Client: What is the target?

Consultant: It is large ribosomal subunit protein uL23 from Candidatus Moranbacteria, possibly just one domain of it. The site spans a helical stretch, neighbouring strands and adjoining loops. All structures and outcomes here are model predictions, so experiments might show something different.

Client: The target sequence is: MKESPLATRVLSRPRVTEKAYALNALNQYVFVVAKTATKKSVKRAVEEAYAVAVEKVRIIRLPAKKRVFGKNTGSKSAIKKAIISVAKGQTIELFKGGM

The starting 85-residue minibinder is: SVLAEFIAALIIFLDDDYEDGMRQFIREHIDDLPEKYREDARRVRTLRDFKRFILMIAEDEGDEKRAAVLRRIFKLDEEEDHHHQ

In silico complex, binder last:
């Protein structure tokens, strides 16, 4: 990801997993985004940071969870994620590699 | 494609184990699905149901690329999901 003030504020680095790499074949990418992020701000941030055309953004809101066994106690904070559809023939370079 | 977007959503809900979020997502986006799958979508209640539902669509449409991606995702999820099973 190129350094971009908007991207730094709006996008967390994607959590790179093997499941996430499987999505790349379908032109779909998932980012954790700021609580204040909107479809417009996410689209702009991704396009600036990665120089791709974003065709669609879906926002997924994951409300706080109260109980999660096997982890530290308390509540899990609400998380906002974005599903990003990129134009065909373009890819987002994921920094951690692995194919 | 709507199917690819639903696959991305599946991964989000598998990673966070969010069945309530999954059901809400399906309800909110059911009209994006082809009509012939909407009744089946309404019957999805668990993450396992969601996996089966999406794979069924990919196979019914003959979409071997998306079906292969789903099978890889399911295999990877089985390898990573030891603390909830």
């Amino acid at each position: 990801m190129k350094e971009s003030p908007l991207a730094t504020r709006v996008l967390s680095r994607p959590r790179v997993t093997e499941k996430a790499y499987a999505l790349n074949a379908l032109n779909q990418y998932v980012f954790v985004v700021a609580k204040t992020a909107t479809k417009k701000s996410v689209k702009r941030a991704v396009e600036e940071a990665y120089a791709v055309a974003v065709e669609k953004v879906r926002i997924i809101r994951l409300p706080a969870k109260k109980r999660v066994f096997g982890k530290n106690t308390g509540s899990k904070s609400a998380i906002k994620k974005a599903i990003i559809s990129v134009a065909k023939g373009q890819t987002i370079e994921l920094f951690k590699g692995g194919m | 494609s709507v199917l690819a977007e639903f696959i991305a959503a599946l991964i989000i809900f598998l990673d966070d184990d969010y069945e309530d979020g999954m059901r809400q997502f399906i309800r909110e986006h059911i009209d994006d699905l082809p009509e012939k799958y909407r009744e089946d979508a309404r019957r999805v209640r668990t993450l396992r149901d969601f996996k089966r539902f999406i794979l069924m669509i990919a196979e019914d449409e003959g979409d071997e690329k998306r079906a292969a991606v789903l099978r890889r995702i399911f295999k990877l999820d089985e390898e990573e999901d030891h603390h909830h099973q």

How do they meet?

Consultant: The binder's helix 1 lies across the site, helix 2 meets the strands around target Arg58, and helix 5 runs beside target residues Glu18 to Leu26.

Client: The first round is Glu80→Asp, in binder helix 5. What happens?

Consultant: The ranking is essentially unchanged. Aspartate is one carbon shorter but still forms the salt bridge to target Lys19. The starting design remains the current lead.

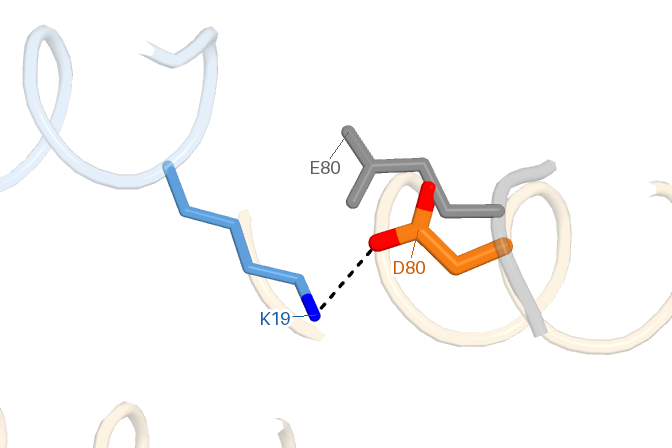
Glu80→Asp beside target Lys19, with the old side chain gray, the new one orange and target residues blue. Only one of the repeated predictions is pictured each time, with dashes for its possible hydrogen bonds; the text counts only contacts that most of the models share.

Client: What about Ile73→Val with Leu76→Asn, in the same helix?

Consultant: Predicted affinity falls. Valine still touches target Lys19, but where leucine rested against Glu18 and Lys19, asparagine only grazes Glu18. Binder Glu80 also loses its bridge to Lys19. The carbon stems of these charged target residues may prefer larger, nonpolar neighbours.

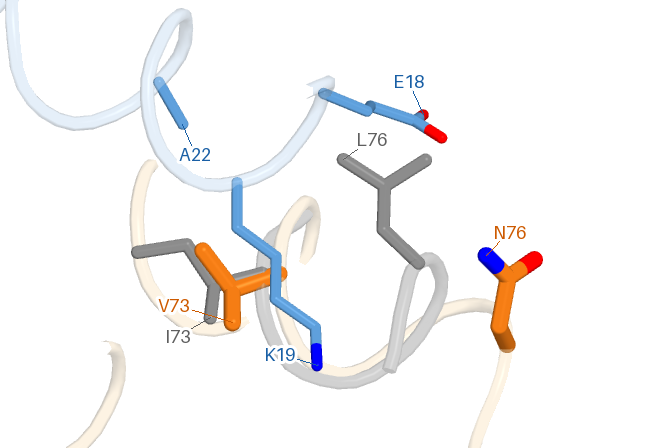
Ile73→Val and Leu76→Asn with target Glu18, Lys19 and Ala22.

Client: And Ile12→Leu and Phe13→Gln in helix 1, plus Val69→Gly in helix 5?

Consultant: That ranks far worse, and the binder can no longer be placed reliably. In the current lead, Ile12 nestles among target Val30, Ile60, Leu62, Lys81 and Ile83, Phe13 covers Ile60 and Leu62, and Val69 meets Ala22 and Leu26. Disturbing so much hydrophobic contact is the likely cause, though no single substitution can be blamed.

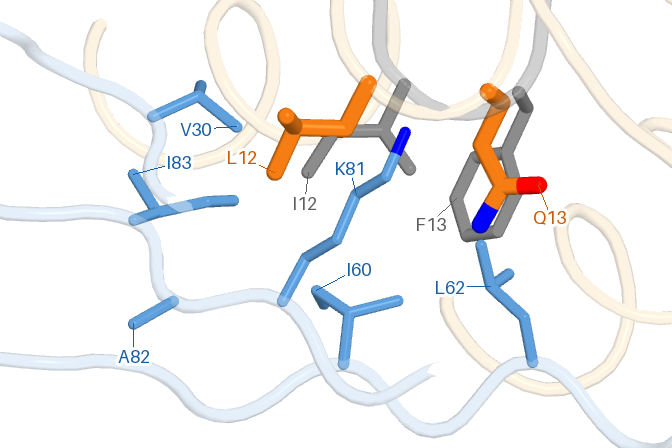
Ile12→Leu and Phe13→Gln, laid onto the earlier pose, near target Val30, Ile60, Leu62, Lys81 and Ile83.

Client: How does Asp32→Tyr in helix 2 fare alongside Ile73→Glu?

Consultant: The predicted effect is strongly negative, again without a trustworthy pose. Tyrosine cannot replace aspartate's salt bridge to target Arg58. Glutamate puts a charge where isoleucine leaned on Lys19, and might be repelled by nearby target Glu18. Either could contribute.

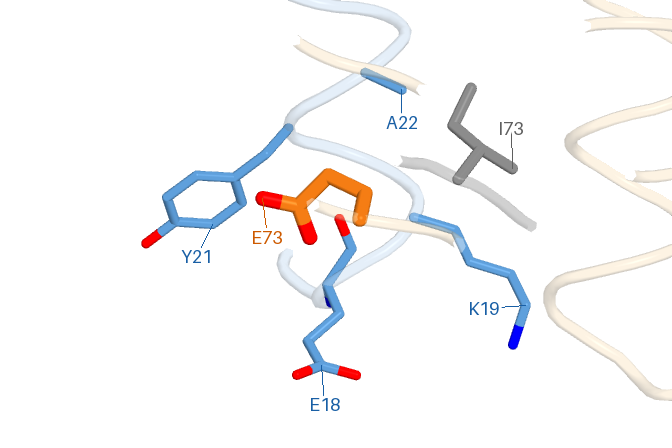
Ile73→Glu near target Glu18, Lys19, Tyr21 and Ala22.

Client: What do Ala4→Gly and Glu5→Lys do, early in helix 1?

Consultant: The modelled interaction gets much weaker. Glu5 forms salt bridges with target Lys56 and Arg58, whereas lysine brings a like charge up to Arg58. Glycine keeps little of alanine's contact with Gln28 and may loosen the helix. Despite new contacts at target Thr17 and Lys19, binder Ile12 and Phe13 come away from Ile60, and Ala8 from Leu23.

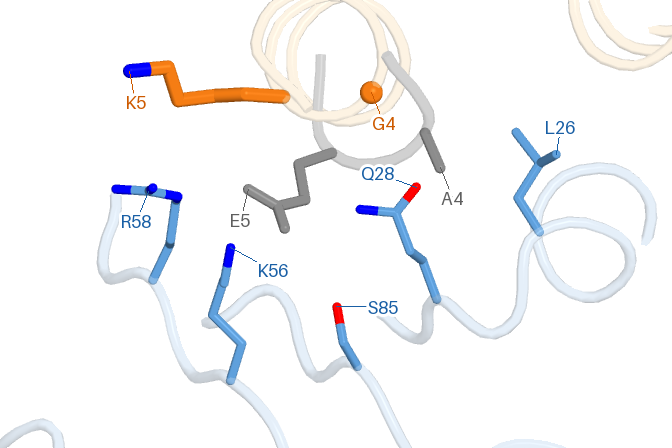
Ala4→Gly and Glu5→Lys facing target Gln28, Lys56 and Arg58.

Client: And Asp15→Glu, farther along that helix?

Consultant: Predicted affinity holds about steady. The residue trades a salt bridge with target Lys19 for a hydrogen bond to Thr17, while binder Asp77 settles against Lys19. It looks like an even exchange, and the current lead stays.

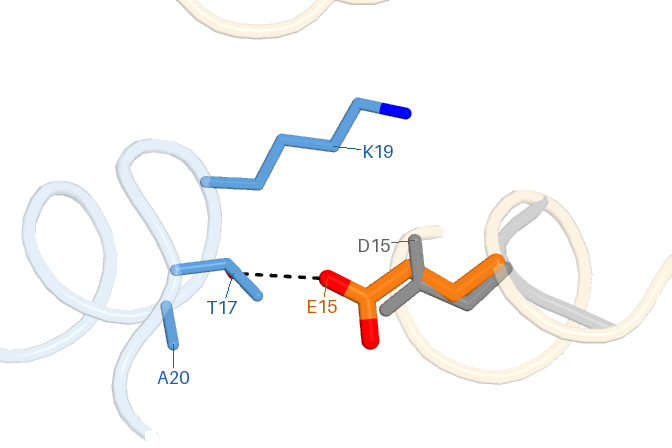
Asp15→Glu with target Thr17, Lys19 and Ala20.

Client: What comes of Glu5→Asp with Lys65→Arg in helix 5?

Consultant: The pair is predicted to diminish binding sharply. Yet aspartate still bridges target Lys56 and Arg58, and arginine keeps lysine's hydrogen bond to the Ala25 backbone and its contact with Leu26. Binder Ala4 switches from resting on Gln28 to a backbone hydrogen bond with it, and Asp15 bonds to Thr17. These small shifts don't explain so large a drop.

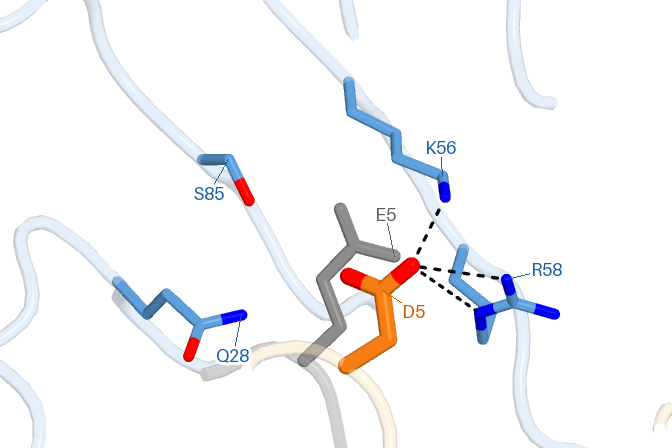
Glu5→Asp near target Gln28, Lys56, Arg58 and Ser85.

Client: Suppose Asp15→Glu comes with Glu19→Asp in helix 2 and Arg66→Ser in helix 5?

Consultant: This design ranks better and becomes the current lead, with all three carried forward. Glu15 again swaps target Lys19 for Thr17, and binder Asp77 moves against Lys19. Binder residue 19 has no lasting target contact in either form, and serine gives up most of arginine's contact with Leu26. Since Glu15 alone was neutral, the other substitutions probably matter, but the contacts don't show how.

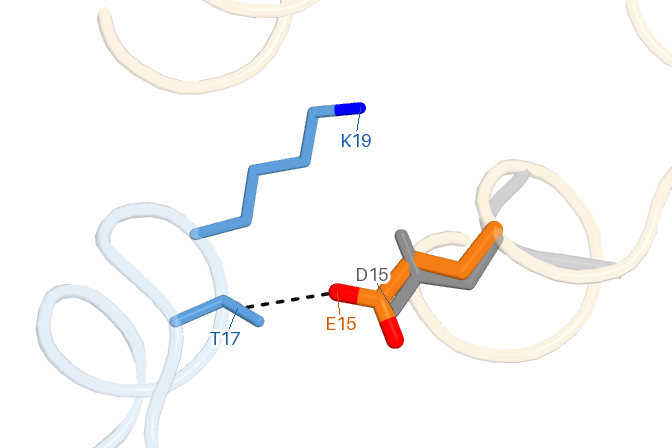
Asp15→Glu beside target Thr17 and Lys19.

Client: How does Glu80→Asp do on this background?

Consultant: The predicted effect is neutral again. Either acid reaches target Lys19, so length seems unimportant here. Glu80 stays.

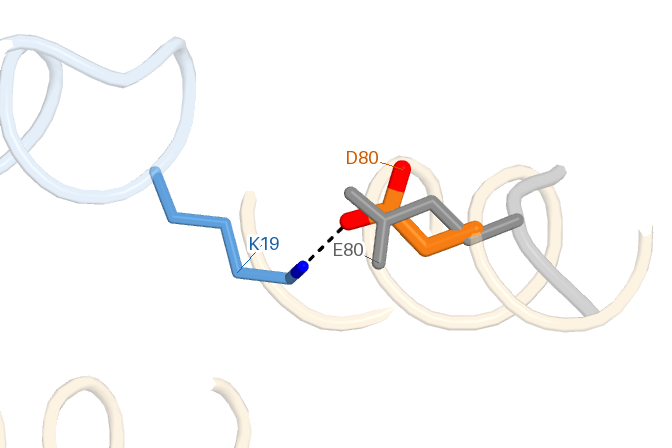
Glu80→Asp next to target Lys19.

Client: What about Val2→Ala in helix 1, His29→Leu in helix 2, and Lys65→Arg?

Consultant: Predicted affinity drops. Alanine loses valine's faint touch on target Arg58, and leucine lies against Arg58 but cannot hydrogen-bond to it as histidine does. Arginine keeps Leu26 but lets go of Ala25, backbone bond included. Binder Phe13, Tyr18 and Ile73 also lose contact with Leu62, Pro63 and Lys19, respectively. The lost hydrogen bonds may contribute, though none is tested separately.

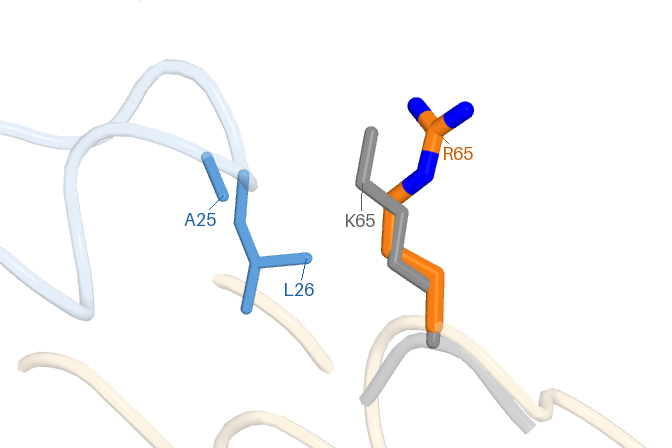
Lys65→Arg with target Ala25 and Leu26.

Client: And Glu5→Asp by itself?

Consultant: It ranks worse. The salt bridges to target Lys56 and Arg58 survive, but the shorter side chain no longer lies along Lys56. That suggests glutamate's reach matters here as well as its charge.

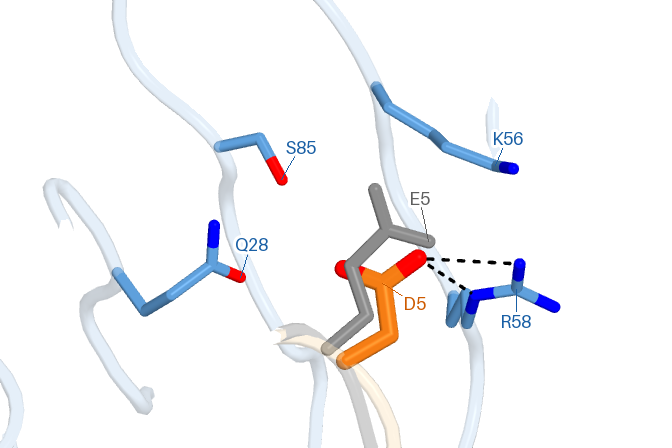
Glu5→Asp facing target Lys56 and Arg58.

Client: What follows from Asp16→Ala, at the end of helix 1, with Asp32→Glu?

Consultant: The modelled interaction gets stronger, and both substitutions enter the current lead. Alanine gives up the salt bridge to target Lys81 but stays against Leu62, a hydrophobic neighbour that may suit it better than an acid. The longer Glu32 keeps Arg58 and now bridges Lys56 too. Either or both could account for the gain.

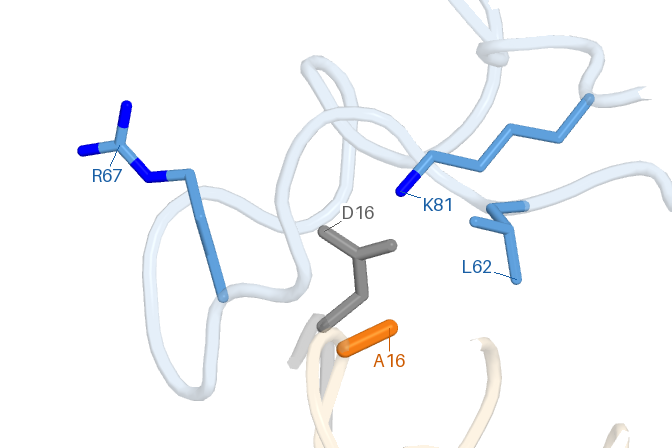
Asp16→Ala near target Leu62, Arg67 and Lys81.

Client: How about Val69→Arg together with Glu80→Asp?

Consultant: Predicted affinity falls steeply. Valine fits against target Ala22 and Leu26, while arginine merely brushes Ala25. Asp80 loses Lys19, and contacts shift elsewhere, with binder Glu15 leaving Thr17 and Glu32 leaving Lys56. Glu80→Asp alone was neutral on earlier designs, so the likelier cause is a long, charged side chain in a small hydrophobic space.

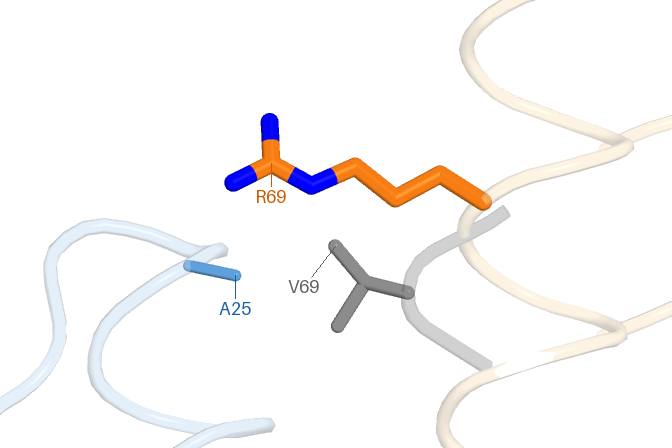
Val69→Arg near target Ala25, with the old binder laid onto the new pose.

Client: And Glu5→Phe with Glu15→Lys?

Consultant: The predicted effect is negative. Phenylalanine touches target Arg58 and Ile83 but forfeits the salt bridges to Lys56 and Arg58. Lysine loses the Thr17 hydrogen bond and sits near the like charges of target Arg15 and Lys81. Binder His29 also loses its bond to Arg58, and Glu32 its bridge to Lys56. Removing acids probably suits this basic surface poorly.

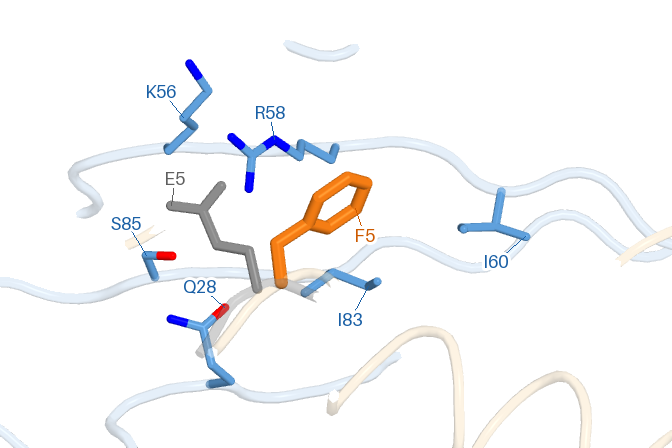
Glu5→Phe among target Lys56, Arg58, Ile60 and Ile83.

Client: What does Ile11→Val do, in the middle of helix 1?

Consultant: It is predicted to boost binding, and joins the current lead. Valine keeps isoleucine's contacts with target Lys19 and Leu23 and adds Ala20. Binder Ala8 now meets Gln28, and Glu15 lies against Thr17 and Lys19, although Asp77 eases away from Lys19. The smaller side chain may let the helix sit closer.

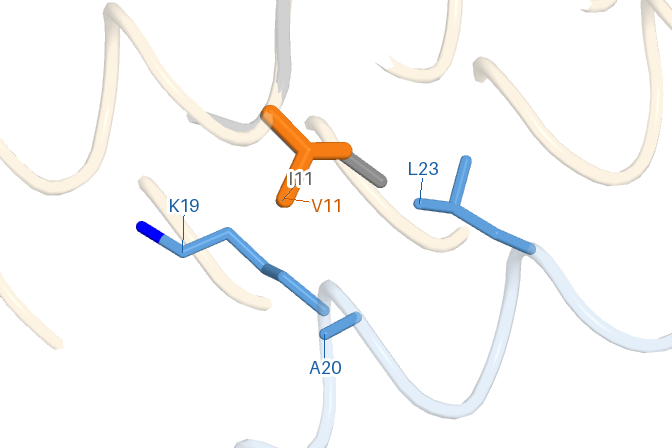
Ile11→Val with target Lys19, Ala20 and Leu23.

Client: And Ala9→Leu with Glu15→Tyr, both in that helix?

Consultant: The result ranks much worse. Leucine makes fuller contact with target Ile60 and Ile83, which alanine hardly reaches. Tyrosine, however, rests on target Arg15, abandoning glutamate's Thr17 hydrogen bond, Lys19 contact and Lys81 salt bridge. Binder Val11 loses Ala20, and His29 its bond to Arg58. The added bulk may lift the helix, or the missing acid may dominate.

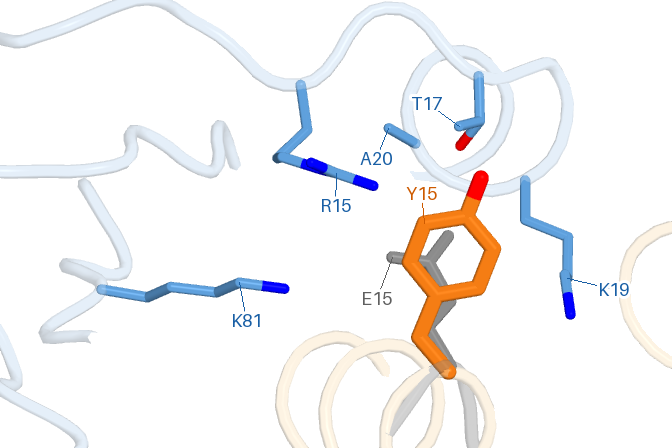
Glu15→Tyr among target Arg15, Thr17, Lys19, Ala20 and Lys81.

Client: Which design comes out best overall?

Consultant: The one carrying Ile11→Val, Asp15→Glu, Asp16→Ala, Glu19→Asp, Asp32→Glu and Arg66→Ser. It ranks far better than the start, and its interface is predicted with confidence.

Its sequence is: SVLAEFIAALVIFLEADYDDGMRQFIREHIDELPEKYREDARRVRTLRDFKRFILMIAEDEGDEKSAAVLRRIFKLDEEEDHHHQ

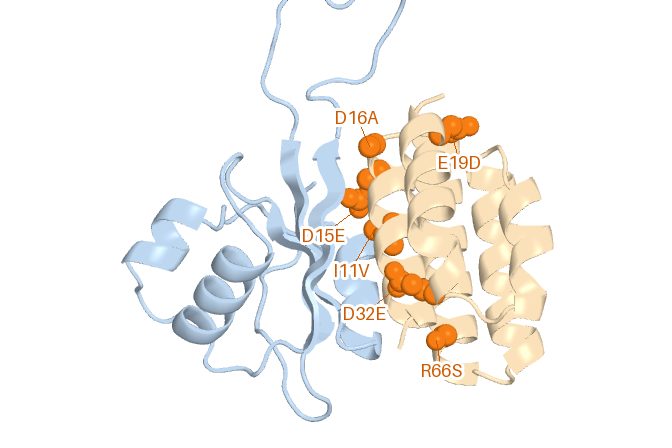
The final complex, with the target pale blue, the binder pale orange and side chains that differ from the start as orange spheres.

Client: So what does this target want from a binder?

Consultant: The predictions favor a snug hydrophobic centre bordered by acids. Binder Ile12 and Phe13 cover the patch around target Ile60 and Leu62, and a compact Val11 fits against Ala20 and Leu23. In helix 5, nonpolar Val69, Ile73 and Leu76 follow the target's helical stretch, while Lys65 bonds to the Ala25 backbone.

At the edges, they favor glutamates at binder positions 5 and 32 for target Lys56 and Arg58, with His29 bonding to Arg58. Binder position 15 suits an acid near Thr17 and Lys81, and either acid at 80 serves Lys19. Asp77 also pairs with Lys19, and binder Arg72 with target Glu18.

Designs rank worse when position 5 is shortened or loses its acid, when lysine or tyrosine occupies 15, or when the nonpolar contacts turn polar or charged. Those are the changes to avoid, bearing in mind that most are seen only in combination.